Interviewer: The target is the divalent-cation tolerance protein CutA from Rhabditida: MSILRVVYITVPNENVANTLARSFVEKKLAACVNIVSNVKSVYEWEGKLSEDNELLLIVKTQQSHLESLQEELKQNHPYEVPEFVALPIDYASEPYGKWMLEQTKNK

The starting antibody Fv, numbered sequentially along each chain, is: VH: EVQLVESGGGVVQPGGSLRLSCVASGFTVSSANMNWVRQAPGKGLEWVAFVRVVGGDKYYAESVRGRFTISRDDSKNTVFLQMDSLRPEDTAIYYCAKQPFNGPRQASGLYFEHWGQGTLVTVSS VL: QSALTQPASVSGSPGQSITISCTGTTSDVISLDYASWYQQHPGKAPKAIIFDASKRPSGISNRFSGSKFGNTASLTISGLQAEDEADYYCAAMGRNRRQLFGGGTKVTVL

A model of the two together, with the target as the first chain:
């Protein structure tokens, strides 16, 4: 499969979203970060059903950067255990895939 | 009732070492982000170090990195600050402070909800 | 230079409202949505009075309120009283899990 990856990260508010997205792109840990507003998160904690309003970061990157990206997230995300779920990109158009690799080169 | 009691302060010469202790009651130290915050005479608050609930990771202010070590002993419900290579600018009251842990998806390590009364460290020749 | 900037002092008369600002730099501060404020009387340990920018811990008077706008967090003390004379510090999460304090503001009640 390709070395391209998409990573899902949830954040509690717009300021955290902007801070992390800018950091990932500036450090060349990601080619692009989409910030999706109005995400309702539903989960159970300590026996109680919880619902939160969050934002979703869709991070376009490559496999070799996952560990560094996760470390940047851990150091700068306000949650104790931030969501970090990486999926392989099975196919990307050639121009877009090349652009992703170029933007994450020589971090 | 949450209580934090610091001890181990004293007078030491530059280059010396001290070990501060913070004994907690009313909660388990492993269930909270535990911090040291200092205040030099007549000056403001300066964060020094903390140990994180998740993973036990340790973080330090740049001014103390490589010289100070934070640790905890869960069996004694105690947090320590080992201070080596002490300098005159380390002279301060050292406070132990508790940040809450409200769950993995919460920003629980962002404010100091409980403070001890502090222990004085004086570094002078 | 502090990553969180506060005025050195603020004064007011009994019964008035005062506001203390705390301005962060975008290069050092993750978010002021989690800003906190601490009151410290002379010779005493600090006490948390505001967290998450605007929330009060249990037992803190509603005369204390917090807000934020852009890169500035604000603490407002309404109905100023003599016991409010103290030093006040803002704090926020910095990059790399560092905890940041402002330089402190001395409040004087005239």

Designer: All structures and binding effects here are computed, and none is measured.

Interviewer: The first trial is H:R105->Y/L:N96->H, with H: marking the heavy chain, L: the light, and target residues unprefixed. What happens?

Designer: The pair ranks worse. In CDR-H3, H:R105 lies against Y43 and forms a salt bridge with E54. Tyrosine touches Y43 and W45 but cannot pair charges. In CDR-L3, histidine keeps the backbone hydrogen bonds L:N96 makes to Q75 and N76. I suspect the lost bridge, though neither change is isolated.

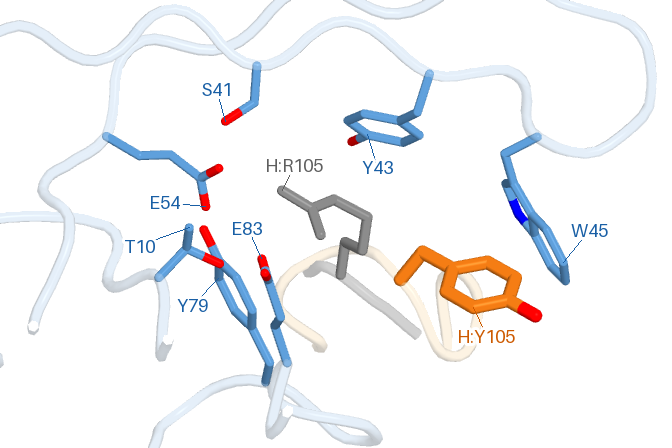
H:R105->Y near Y43, W45 and E54, with the old side chain gray, the new one orange and target residues blue. Only one of the repeated predictions is pictured each time, with dashes for its possible hydrogen bonds; the discussion ignores those that don't recur across predictions.

Interviewer: What about L:M93->Q in CDR-L3?

Designer: It ranks about the same. Methionine rests against N76, H77 and P78, while the more polar glutamine only grazes the last two. Nearby hydrogen bonds shift too, yet the model seems tolerant of looser packing here. The reference, our best design so far, remains the starting one.

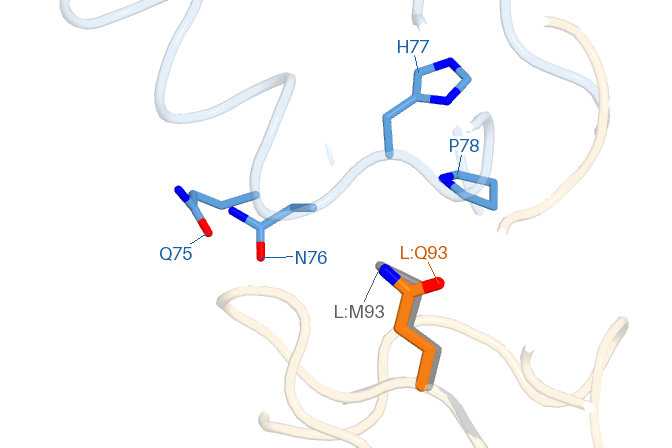
L:M93->Q beside N76, H77 and P78.

Interviewer: And H:R105->N by itself?

Designer: The predicted effect is negative. Asparagine contacts Y43 and Y79, but it is short and neutral, and the E54 bridge disappears. L:N96 also loses its backbone bond to Q75. This single change suggests that arginine's reach and charge matter.

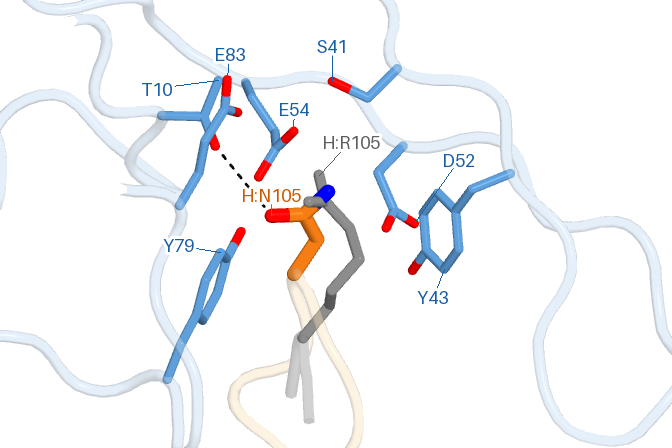
H:R105->N near Y43, E54 and Y79.

Interviewer: How does H:R105->S/L:R97->Y fare?

Designer: It ranks far worse. The model cannot place the antibody reliably, so the new contacts are unknown. Serine cannot replace the E54 bridge, and L:R97, in CDR-L3, had been touching Q75 and bonding to the backbones of Q75 and Y79. Removing both arginines may weaken two anchors at once.

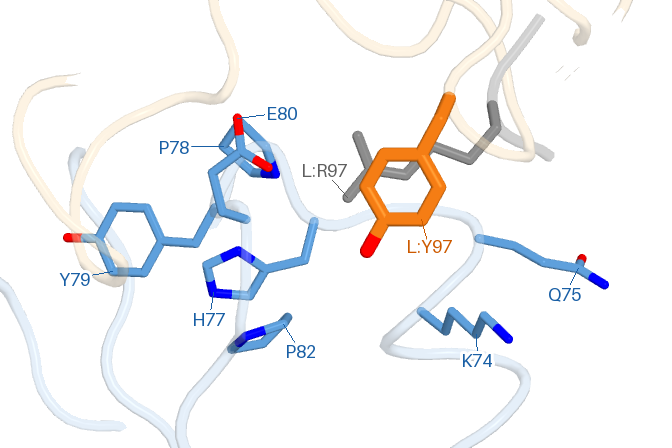
L:R97->Y with target Q75, Y79 and their neighbors.

Interviewer: What does H:G103->S do in CDR-H3?

Designer: The predicted effect is neutral. Glycine only brushes W45 and E80. Serine settles against W45, while H:Q106 loses its hydrogen bond to Y43. There appears to be room for a small side chain, without a net benefit.

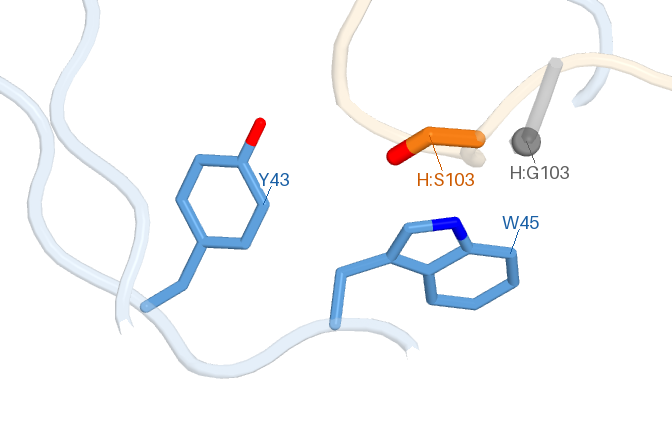
H:G103->S beside Y43 and W45.

Interviewer: Further along that loop, H:Q106->T?

Designer: The ranking hardly moves. The shorter threonine gives up glutamine's bond to Y43 and sits loosely by P78, Y79 and E80. The bond from L:Y34 to N13 and the contact of L:M93 with N76 also go, so these look dispensable.

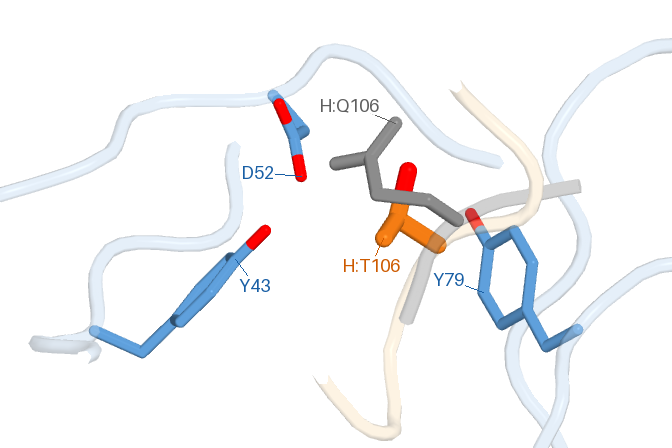
H:Q106->T near Y43, D52 and Y79.

Interviewer: What comes of L:Y34->F in CDR-L1?

Designer: It outperforms in silico and becomes the reference. Tyrosine hydrogen-bonds to N13 and leans on P78. Without the hydroxyl, the ring loses that bond but contacts both P12 and P78. A purely nonpolar ring probably suits these prolines better.

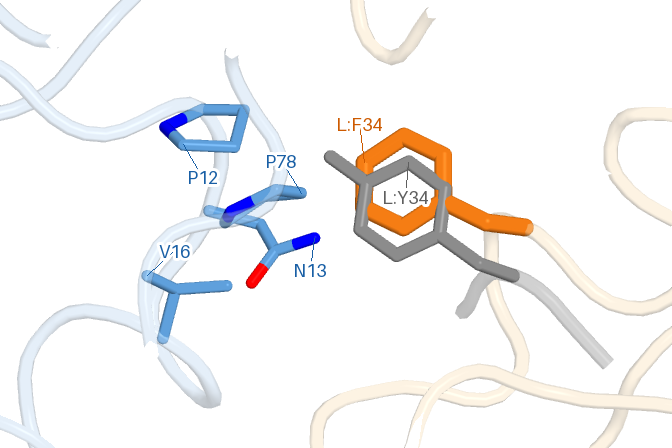
L:Y34->F among P12, N13 and P78.

Interviewer: On that reference, what about H:Y59->D/H:F101->L?

Designer: This is computed to be unfavorable. In CDR-H2, H:Y59 lies against Q75, a contact the short, charged aspartate does not hold. In CDR-H3, leucine still touches E80 as phenylalanine did. H:S108 gains a bond to E80, but hydrogen bonds to K74, E80 and W45 vanish elsewhere. Losing either ring could be responsible.

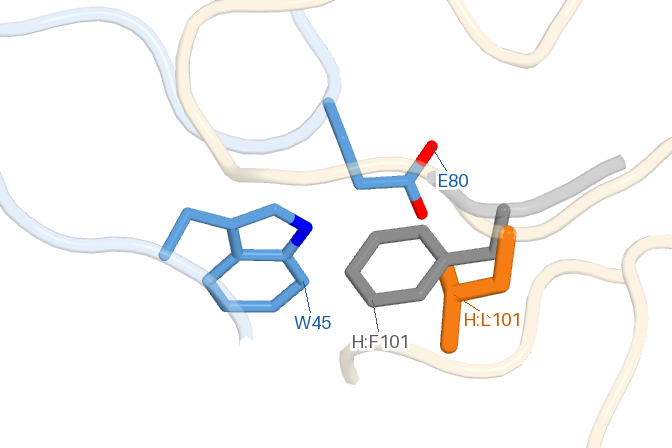
H:F101->L next to W45 and E80.

Interviewer: And H:F101->Y alone?

Designer: It ranks level with the reference and is not kept. Either ring sits against E80, so the hydroxyl seems tolerated. H:Q106 gains a backbone bond to E80, while H:R52 loses its bond to K74 and H:V54 its hold on E80.

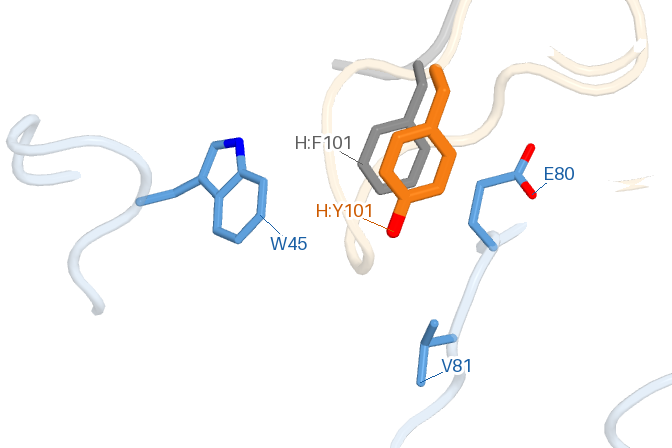
H:F101->Y near W45, E80 and V81.

Interviewer: How about H:Y59->F/L:F34->Y?

Designer: That design is less likely to bind, by the model. H:F59 preserves the Q75 contact, while L:Y34 again trades P12 packing for the N13 bond. CDR-L1 gains bonds to T19 and N15, and the heavy chain loses bonds to K74 and W45. The result fits the earlier preference for L:F34, though removing the H:Y59 hydroxyl may contribute.

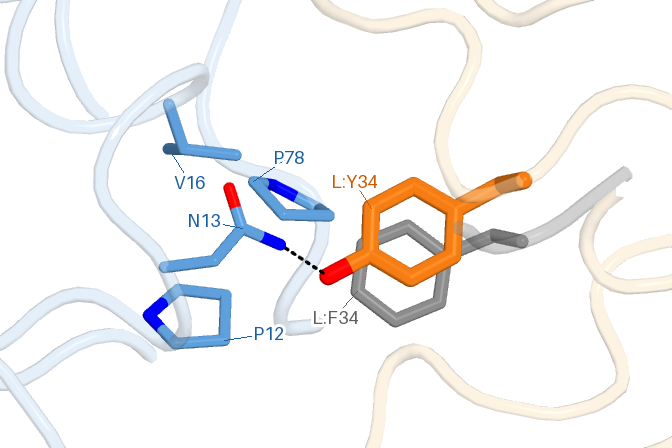
L:F34->Y among P12, N13 and P78.

Interviewer: What is the outcome of H:V54->I/L:R97->K?

Designer: It underperforms in silico. In CDR-H2, the bulkier isoleucine keeps V81 but loses valine's packing and backbone bond with E80. Lysine retains the Q75 backbone bond, but no longer packs there, and bonds to the backbone of K74 instead of H77. H:R52 also ends up near the like-charged K74. Even conservative changes may disturb this fit, though I cannot separate them.

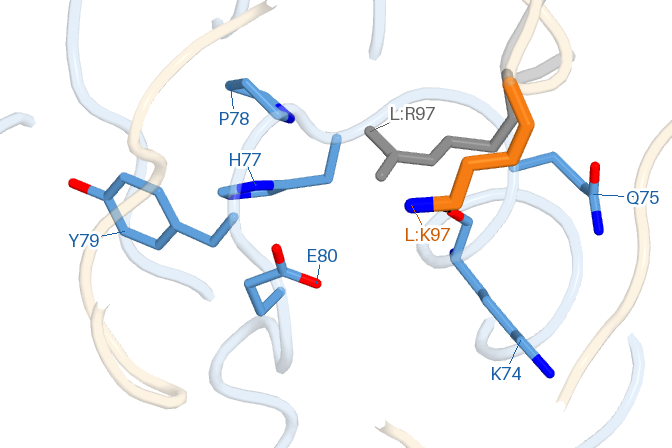
L:R97->K alongside K74, Q75 and H77.

Interviewer: And H:R52->Y/L:R95->L?

Designer: The predicted effect is negative. In CDR-H2, H:R52 forms a salt bridge with E80 and bonds to the backbones of K74 and E80. Tyrosine stays against E80 and keeps that backbone bond, but loses the bridge and K74, and H:V54 slips off E80. In CDR-L3, arginine and leucine alike only skim T19, Q75 and N76. The lost charge pair is the likelier cause.

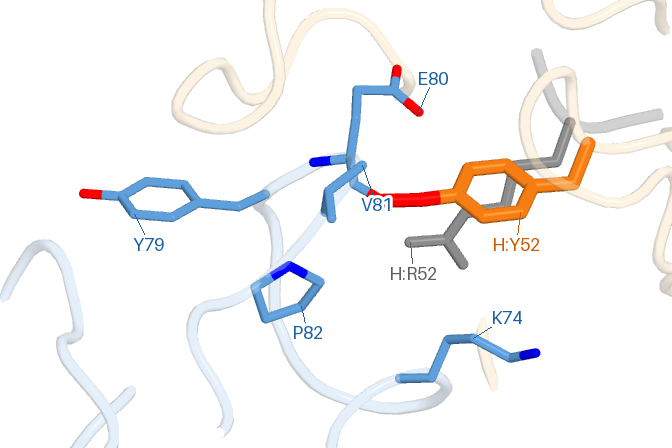
H:R52->Y near K74 and E80.

Interviewer: What happens with H:P104->V/H:R105->I in CDR-H3?

Designer: The model ranks it worse. Valine still touches W45 and V81, but proline's backbone bonds to E80 and V81 are gone, perhaps because its rigid ring sets the loop's shape. Isoleucine keeps Y43 while forfeiting salt bridges to E54 and, in this reference, E83. Nonpolar contact alone seems insufficient.

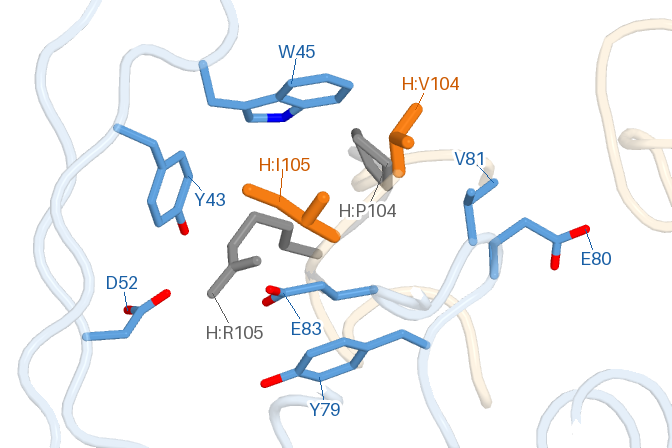
H:P104->V/H:R105->I near Y43, W45, V81 and E83.

Interviewer: In the same loop, H:N102->L/H:Q106->T?

Designer: This is computed to be favorable, and both changes enter the reference. Leucine only grazes W45, losing the backbone bond asparagine had there. Threonine, like glutamine in this setting, makes just light contact around P78 to E80, and H:V54 lets go of E80. The contacts do not explain the gain. H:Q106->T was neutral earlier, which hints at leucine, but the background differed.

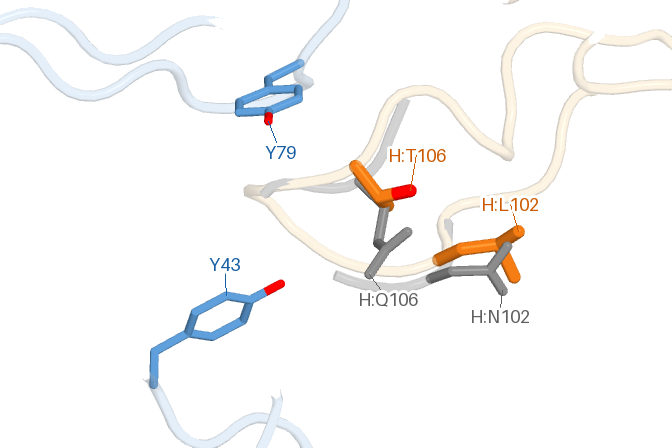
H:N102->L/H:Q106->T, with target Y43 and Y79.

Interviewer: How does H:P104->Y/L:R97->Y compare?

Designer: It is computed to be unfavorable. H:Y104 retains the W45 and V81 packing and the backbone bonds, so proline is not essential for those. L:Y97 lies against K74 and Q75 and keeps the Q75 bond, but loses arginine's bonds to the H77 and Y79 backbones. H:R52 again sits close to K74. Arginine's multipronged hydrogen bonding may be what is missed.

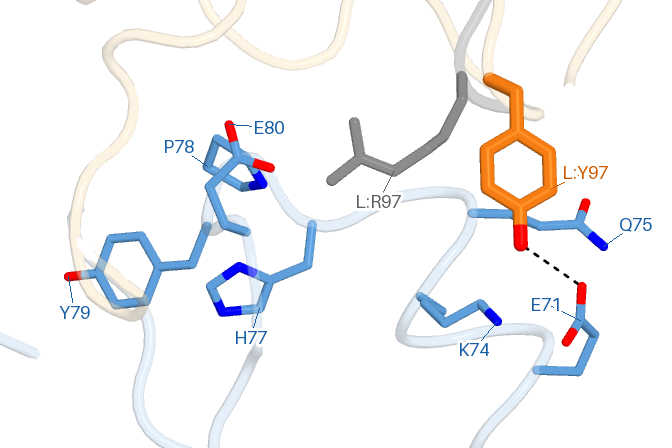
L:R97->Y near K74, Q75, H77 and Y79.

Interviewer: What about H:G55->E/H:Q99->R?

Designer: It ranks better and becomes the reference. In CDR-H2, glycine had no lasting contact, whereas glutamate forms a salt bridge with K74, plausibly offsetting the nearby positive charge of H:R52. H:V54 regains its E80 packing. H:99, in CDR-H3, has no persistent target contact before or after. The new bridge is an appealing explanation, but an indirect effect of the arginine remains possible.

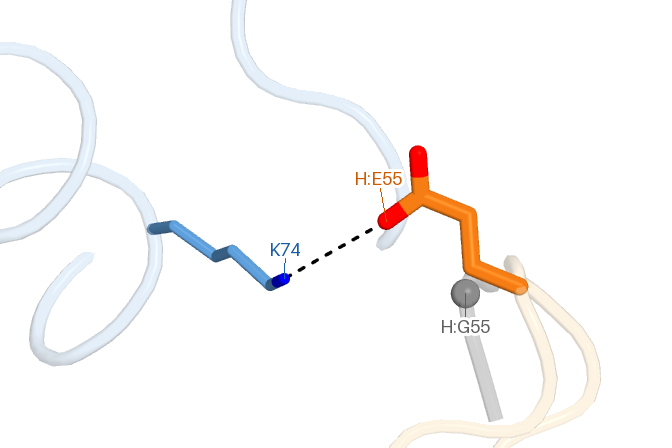
H:G55->E beside K74.

Interviewer: Which design is best overall?

Designer: That one, carrying H:G55->E/H:Q99->R/H:N102->L/H:Q106->T/L:Y34->F. It ranks far better than the start, and its predicted interface is confident. Its sequence is: VH: EVQLVESGGGVVQPGGSLRLSCVASGFTVSSANMNWVRQAPGKGLEWVAFVRVVEGDKYYAESVRGRFTISRDDSKNTVFLQMDSLRPEDTAIYYCAKRPFLGPRTASGLYFEHWGQGTLVTVSS VL: QSALTQPASVSGSPGQSITISCTGTTSDVISLDFASWYQQHPGKAPKAIIFDASKRPSGISNRFSGSKFGNTASLTISGLQAEDEADYYCAAMGRNRRQLFGGGTKVTVL

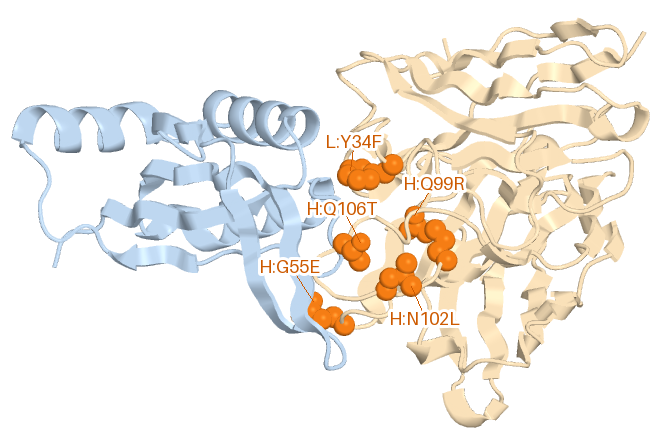
The whole final complex, with the target pale blue, the binder pale orange and side chains that differ from the start as orange spheres.

Interviewer: So what does this target want from a binder?

Designer: The predictions favor a grip along K74 to V81, flanked by matched charges. E80 takes a salt bridge from H:R52 and a hydrogen bond from H:N33. K74 pairs with the acidic H:E55 and H:D57, while E54 and E83 pair with H:R105. L:R97 supplies hydrogen bonds to the target's backbone, and L:N96 bonds through its own backbone to Q75 and N76.

Nonpolar patches suit nonpolar partners: L:F34 at P12 and P78, H:A107 and H:L110 at P78, and H:P104 at W45 and V81. Rings at H:59 and H:101 cover Q75 and E80. The model tolerates the modest changes tried at L:93, H:103 and H:106.

It disfavors restoring the hydroxyl at L:34, and every design replacing the arginine at H:52, H:105 or L:97 ranks worse. Avoid those substitutions, remembering that only H:105 among the arginines is tested alone.